The target is the bacterial endonuclease MutS2.

Target sequence: MRHPDDEDRVDDDFFPDPVAIPIENEIDLHSFSPRDIPIVVQEYCREAAERGFEEVRIVHGKGKGVQRRIVQSELARHPDVEAWWDAPPMRGGLGATFARLRTKPKE

Starting minibinder sequence: SLRERILRYKGDNIEELMEEAEEEGFGEVAFYFDGMSKEEKIEFAEELDEDDPDDLLFKAWIYYKQIGDIKKAKELMDKLVELLKNQ

Modelled complex:
Amino acid sequence: MRHPDDEDRVDDDFFPDPVAIPIENEIDLHSFSPRDIPIVVQEYCREAAERGFEEVRIVHGKGKGVQRRIVQSELARHPDVEAWWDAPPMRGGLGATFARLRTKPKE
Amino acid sequence: SLRERILRYKGDNIEELMEEAEEEGFGEVAFYFDGMSKEEKIEFAEELDEDDPDDLLFKAWIYYKQIGDIKKAKELMDKLVELLKNQ
């Protein structure tokens, strides 16, 4: 007959209020057009550095290495990127690149 | 295959090889070089690994199509043929 009520709010200590959605420290570039990849890398690295990530993984695929080299060229000139390197084999190998970011001081 | 045609490269068919390389993928990234100076294109090309056959072909294509240094591109294609023969 009667369905159980939804009266489980007898306490008021569950204001489930806003949980920051964590940004990812990884981005997968496969779904982007080649023309968009340079700006996607620029914007991703800027945002990740602003969020305090120190290291990110950028997935671009193996192919003939063209996208890898373009991504690495963008990383080499990015003001928020301190260093970059090919992923180790267990982390994607030549299909991914890691970048260490210059995080901004929190003020 | 493009690899088989490269192995038969004799210097007189570089244009055909570069057009095929464009069709197989390099054409999709030609836009990236459109905004570069000649010096920036050279800097990009010189970071490529000449021990990697795909990088070496890419370097030759950049010199041929993006920089316009055909002599350098032919030298790189000669290196690529030797690299592939030694695999």
């Amino acid at each position: 007959m009667r369905h159980p009520d939804d009266e489980d709010r007898v306490d008021d200590d569950f204001f489930p209020d806003p949980v920051a959605i964590p940004i990812e420290n990884e981005i997968d570039l496969h779904s982007f057009s080649p023309r968009d990849i340079p700006i996607v890398v620029q914007e991703y690295c800027r945002e990740a550095a602003e969020r305090g990530f120190e290291e990110v993984r950028i997935v671009h695929g193996k192919g003939k290495g063209v996208q890898r080299r373009i991504v690495q060229s963008e990383l080499a000139r990015h003001p928020d990127v301190e260093a970059w390197w090919d992923a180790p084999p267990m982390r994607g190998g030549l299909g991914a690149t890691f970048a260490r970011l210059r995080t901004k001081p929190k003020e | 295959s493009l690899r088989e045609r490269i192995l038969r490269y004799k210097g007189d068919n570089i244009e055909e090889l570069m057009e095929e390389a464009e069709e197989e993928g390099f054409g999709e990234v030609a836009f990236y070089f459109d905004g570069m100076s000649k010096e920036e294109k050279i800097e990009f090309a010189e970071e490529l690994d000449e021990d990697d056959p795909d990088d070496l072909l890419f370097k030759a294509w950049i010199y041929y199509k993006q920089i316009g240094d055909i002599k350098k591109a032919k030298e790189l294609m000669d290196k690529l043929v030797e690299l592939l023969k030694n695999q």

All structures and binding outcomes described here are computed predictions, not measurements.

The first mutant changes the binder's valine 29 to lysine. Val29 sits in a loop and rests against Val66 and Ile70 on a helix of the target. The mutant ranks far worse than the starting design, which remains the running best. No reliable bound arrangement is predicted for it, probably because a long, charged side chain is a poor partner for two hydrophobic residues that offer nothing to replace the water around its amino group.

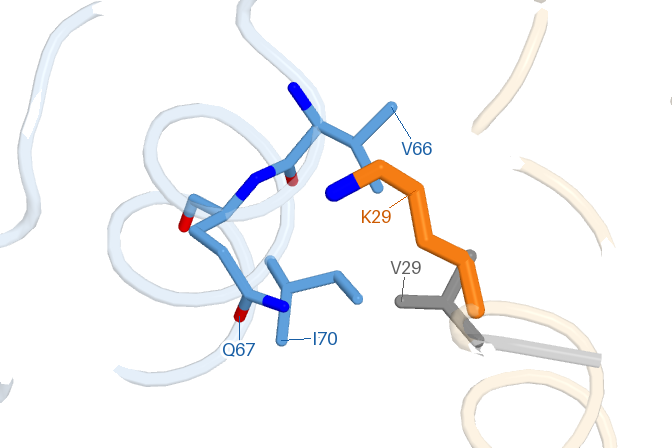
Valine 29 to lysine, overlaid on the earlier pose, with the old side chain in gray, the new one in orange, and target residues Val66, Gln67 and Ile70 in blue. Throughout, dashed lines are the polar contacts of just the one model drawn; the discussion ignores those that don't recur across predictions.

Next comes phenylalanine 31 to glutamine, in the binder's third helix, where the ring lies against the target's Pro34, Arg35 and Pro38. This edit is expected to reduce affinity sharply, and the binder can no longer be placed with confidence. Aromatic rings stack well on prolines, and a flexible, polar amide is likely a poor substitute for that flat surface.

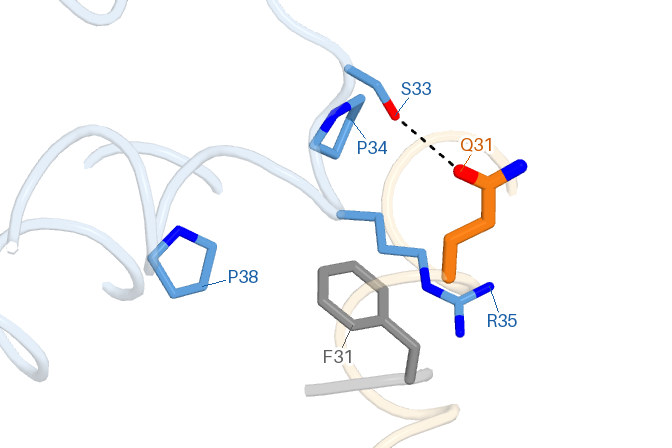
Phenylalanine 31 to glutamine, beside target residues Ser33, Pro34, Arg35 and Pro38.

One position along, a mutant takes the binder's tyrosine 32 to arginine. The tyrosine touches Pro38, Ile70, Ser73 and Glu74 of the target and hydrogen bonds to the last two. In silico, the mutant underperforms the starting design by a wide margin, with no dependable complex to inspect. Arginine could in principle pair with the target's Glu74, but the site seems to need a ring that covers its nonpolar part as well.

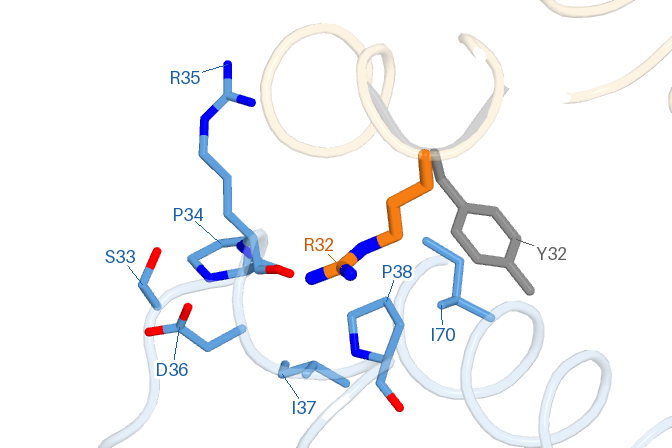
Tyrosine 32 to arginine, laid onto the earlier pose, with the target's Ser33 through Pro38 and Ile70.

Another mutant returns to the binder ring that covers the target's Pro34, Arg35 and Pro38, changing phenylalanine 31 to glutamate. The edit is predicted to be severely damaging, and the binding mode becomes uncertain. Any attraction to the target's Arg35 appears too weak to compensate. With glutamine and glutamate faring alike, the simplest reading is that both suffer from the loss of a broad hydrophobic face.

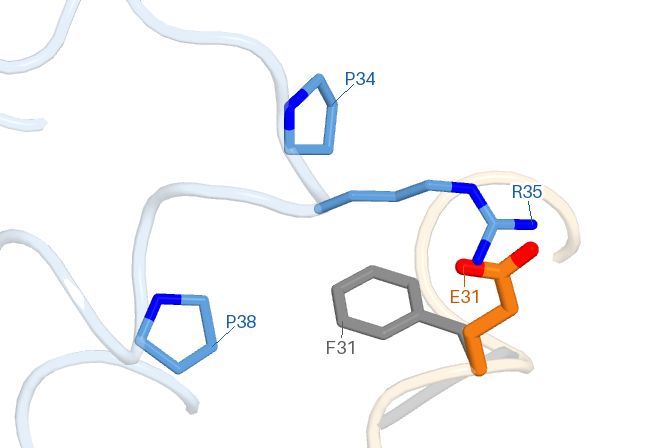
Phenylalanine 31 to glutamate, superimposed on the earlier pose near the target's Pro34, Arg35 and Pro38.

In the binder's second helix, the edit is phenylalanine 26 to histidine. The original ring leans on the target's Val66. This mutant ranks far below the running best and yields no trustworthy docked structure. Histidine is aromatic too, but it is smaller and much more polar, so it may cover the valine's methyl groups less well while costing more to remove from water.

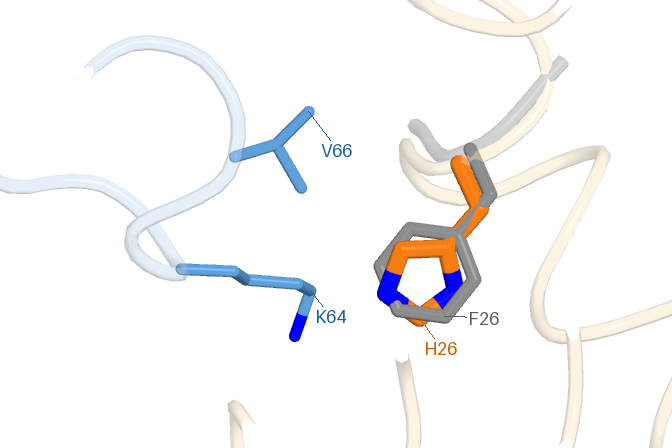
Phenylalanine 26 to histidine, overlaid on the earlier pose with target residues Lys64 and Val66.

The binder's fourth helix carries the next edit, phenylalanine 44 to valine. Phe44 lies across Arg69, Ile70 and Ser73 of the target. A large loss of affinity is expected, and the prediction does not settle on a bound position. Valine keeps the hydrophobic character, which suggests that reach and shape matter here: a short, branched side chain probably cannot span a full turn of the target's helix.

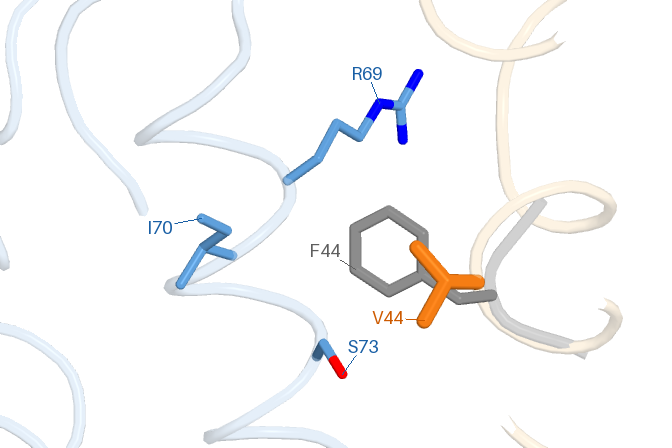
Phenylalanine 44 to valine, placed on the earlier pose next to the target's Arg69, Ile70 and Ser73.

Further along the same binder helix, glutamate 47 to lysine reverses the charge of a residue that only grazes the target's Arg69. The mutant outperforms the starting design in silico and becomes the running best, so Lys47 is carried forward. The lysine makes only glancing contact with the target's Ala76, while the binder's Asp55 loses its salt bridge to the target's Arg68 and keeps the one to Arg69. These contacts do not explain the gain.

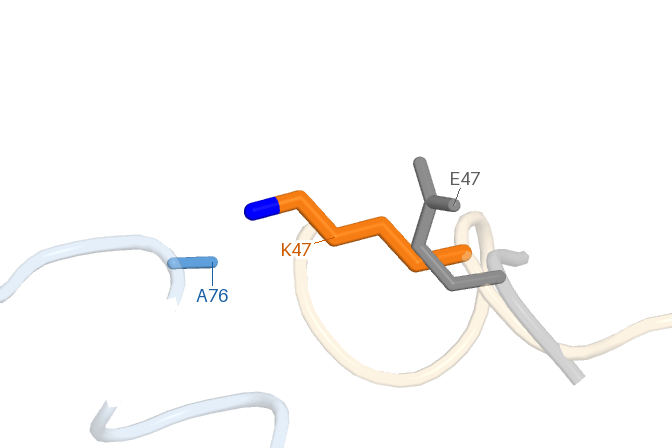
Glutamate 47 to lysine, shown with the target's Ala76.

On this new background, a mutant changes the binder's tyrosine 32 to leucine. Here the tyrosine sits against the target's Pro38, Ile70 and Glu74, with hydrogen bonds to Ser73 and Glu74. The result ranks far worse than the running best, and no convincing complex emerges. Leucine offers hydrophobic bulk, but it has neither a flat ring nor a polar tip, and the site plausibly uses both.

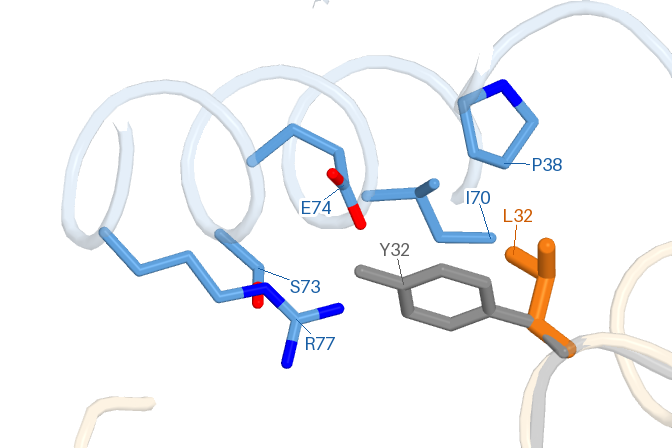
Tyrosine 32 to leucine, laid onto the earlier pose among target residues Pro38, Ile70, Ser73, Glu74 and Arg77.

Leucine 48 to phenylalanine alters a binder loop residue that nestles against the target's Arg69. The edit is predicted to be highly damaging, leaving the binder's placement unresolved. Rings often stack well on arginine, so the trouble may be steric: a larger, more rigid side chain might not fit the space that leucine occupies.

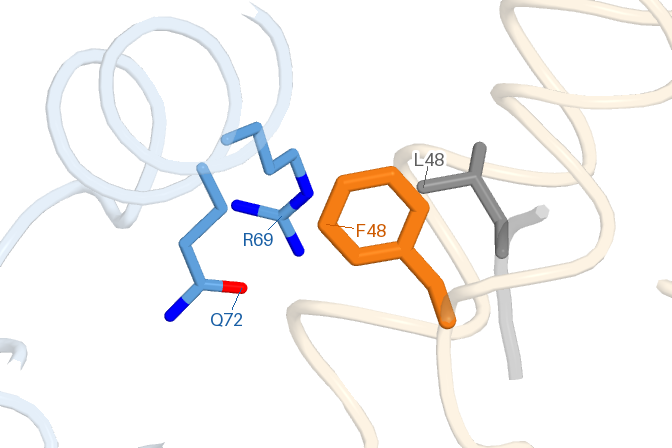
Leucine 48 to phenylalanine, near Arg69 and Gln72 of the target.

The next mutant, tyrosine 32 to phenylalanine, removes just the hydroxyl from the binder residue that hydrogen bonds to the target's Ser73 and Glu74. It underperforms the running best in silico, though the drop is less severe than with arginine or leucine. The ring still meets the target's Pro38 and Ile70, but both hydrogen bonds and the packing against Glu74 are gone. Together, the three substitutions suggest that the ring holds the binder in place and the hydroxyl adds a further contribution. Tyr32 stays.

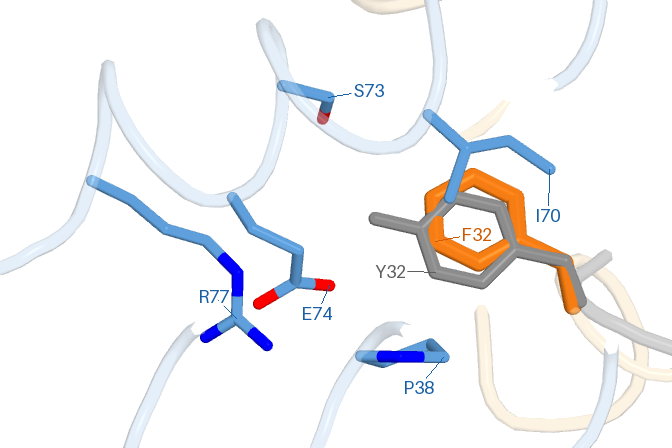
Tyrosine 32 to phenylalanine, with the target's Pro38, Ile70, Ser73, Glu74 and Arg77.

Phenylalanine 44 to glutamate puts an acid where the binder's ring meets the target's Arg69, Ile70 and Ser73. Affinity is expected to fall steeply, and the modelled complex is too uncertain to show new contacts. A salt bridge to the arginine is conceivable, but it would probably not repay the loss of nonpolar packing on the isoleucine and on the arginine's hydrocarbon stem.

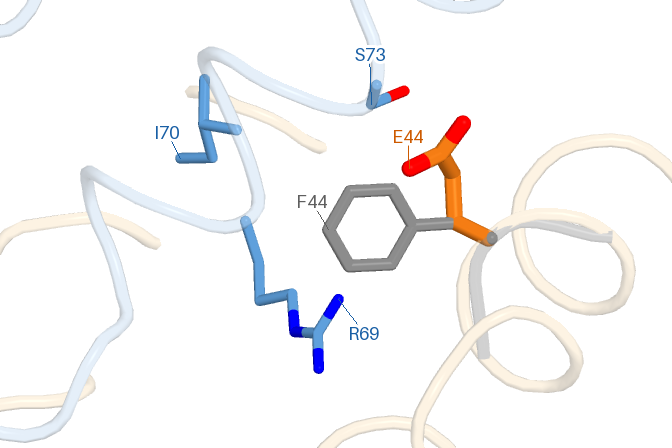
Phenylalanine 44 to glutamate, superimposed on the earlier pose with target residues Arg69, Ile70 and Ser73.

In the binder's fifth helix, a mutant changes aspartate 55 to tryptophan. In the running best, this aspartate forms a salt bridge with the target's Arg69. The mutant ranks much worse and has no well-defined binding mode. The likely cost is twofold, since the edit removes a negative charge beside a basic stretch of the target and puts a very large side chain in place of a small one.

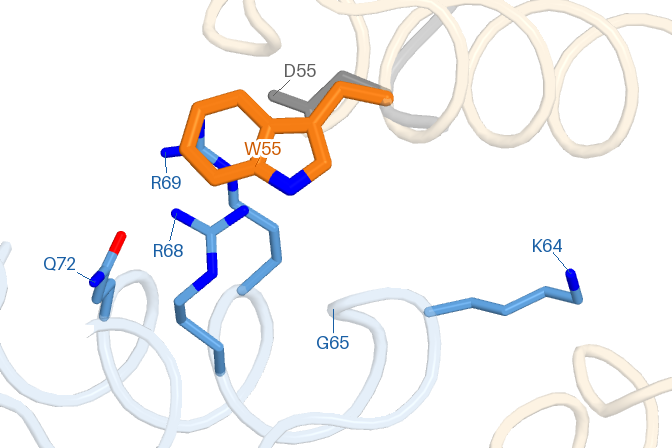
Aspartate 55 to tryptophan, overlaid on the earlier pose beside the target's Lys64, Gly65, Arg68, Arg69 and Gln72.

Phenylalanine 26 to tyrosine adds a hydroxyl to the binder ring that rests on the target's Val66. This edit is expected to enhance affinity, and Tyr26 joins Lys47 in the running best. The tyrosine lies against the same valine with no new hydrogen bond to the target, so the contacts leave the improvement unexplained. Set beside histidine, it does suggest that a polar group is acceptable here as long as the six-membered ring remains.

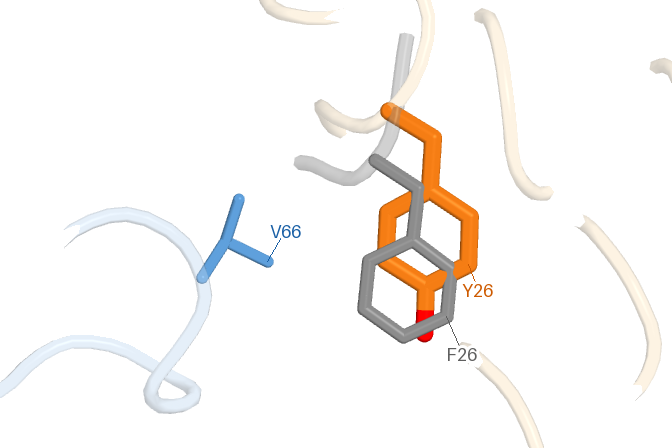
Phenylalanine 26 to tyrosine, next to the target's Val66.

Next door in the binder's second helix, the edit is glycine 25 to isoleucine. The glycine has no consistent contact with the target. The change is predicted to be advantageous, and the running best now carries Ile25 as well. The new side chain presses against Lys64 in a target loop, and the binder's Glu28 gains a contact with the target's Pro34. Isoleucine probably adds buried surface along the lysine's hydrocarbon chain, and replacing a flexible glycine may also steady this part of the binder.

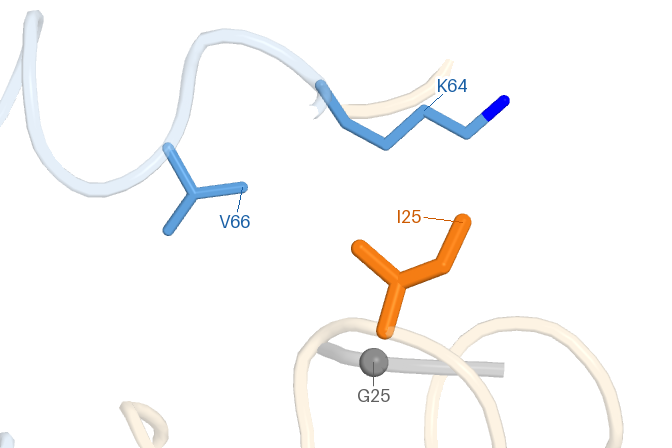
Glycine 25 to isoleucine, with target residues Lys64 and Val66.

From there, a mutant changes the binder's phenylalanine 44 to aspartate, at a ring that still spans the target's Arg69, Ile70 and Ser73. It heavily underperforms the running best in silico and cannot be reliably positioned on the target. Aspartate is short like valine and charged like glutamate, and all three results point to a need for a large nonpolar surface at this position.

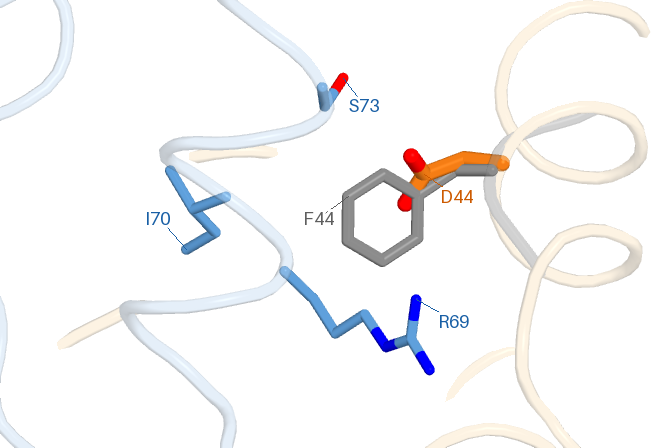
Phenylalanine 44 to aspartate, laid onto the earlier pose by the target's Arg69, Ile70 and Ser73.

Aspartate 55 to tryptophan then appears in a binder that also has Ile25 and Tyr26, where the aspartate still pairs with the target's Arg69. A large reduction in affinity is again predicted, with no credible bound structure, and the running best is unchanged. The gains in the second helix apparently cannot offset the lost charge pair, the added bulk, or both.

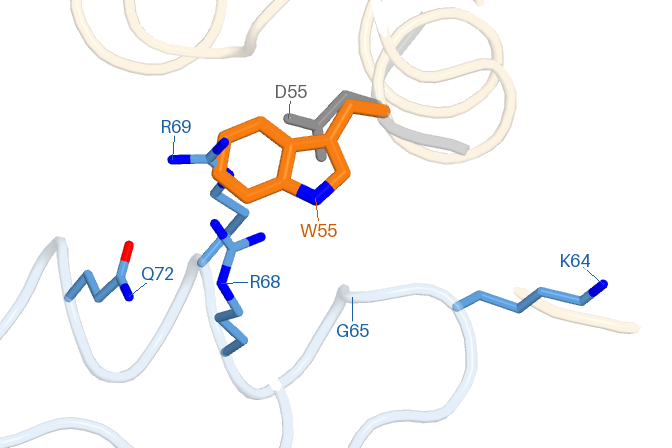
Aspartate 55 to tryptophan, placed on the earlier pose with target residues Lys64, Gly65, Arg68, Arg69 and Gln72.

The best design overall combines glycine 25 to isoleucine, phenylalanine 26 to tyrosine and glutamate 47 to lysine. It ranks far better than the start, and its interface is predicted with confidence.

Final sequence: SLRERILRYKGDNIEELMEEAEEEIYGEVAFYFDGMSKEEKIEFAEKLDEDDPDDLLFKAWIYYKQIGDIKKAKELMDKLVELLKNQ

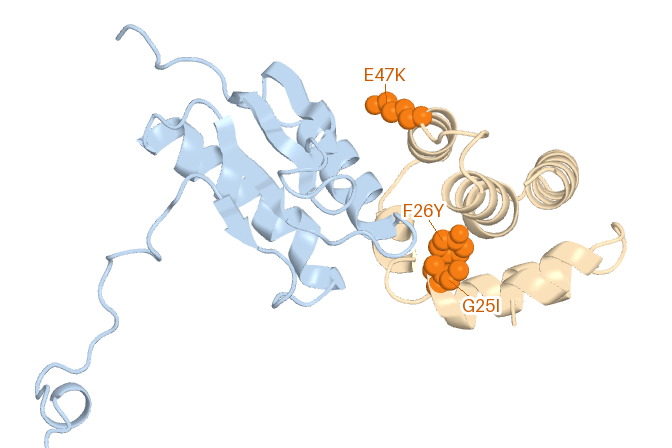
The whole final complex, with the target in pale blue, the binder in pale orange, and the side chains that differ from the start as orange spheres.

Against this surface of MutS2, the predictions favor a binder with an aromatic, hydrophobic center. Phe31 covers the target's Pro34, Arg35 and Pro38, and Phe44 lies across the target's Arg69, Ile70 and Ser73. Binder position 32 does best with tyrosine, which packs against the target's Pro38 and Ile70 and, in the final design, hydrogen bonds to Ser73, Glu74 and Arg77. Around the target's Val66, the favored arrangement is a small hydrophobic residue at binder position 29 and a six-membered ring, preferably tyrosine, at 26.

Toward the target's basic residues, the predictions favor the binder's Ile25 against Lys64, and its Leu48 and Asp55 against Arg69, the aspartate through a salt bridge. Lysine is preferred to glutamate at binder position 47, for reasons the contacts do not reveal. The binder's Glu28, Asp54 and Phe58 also touch the target, but no mutant tests them.

The edits to avoid, by these predictions, are those that put a charge at binder position 29, 31, 32 or 44, even when an opposite charge lies nearby on the target. Trading the central rings for smaller or non-aromatic side chains is also disfavored, as is placing a bulky ring where the binder has Leu48 or Asp55.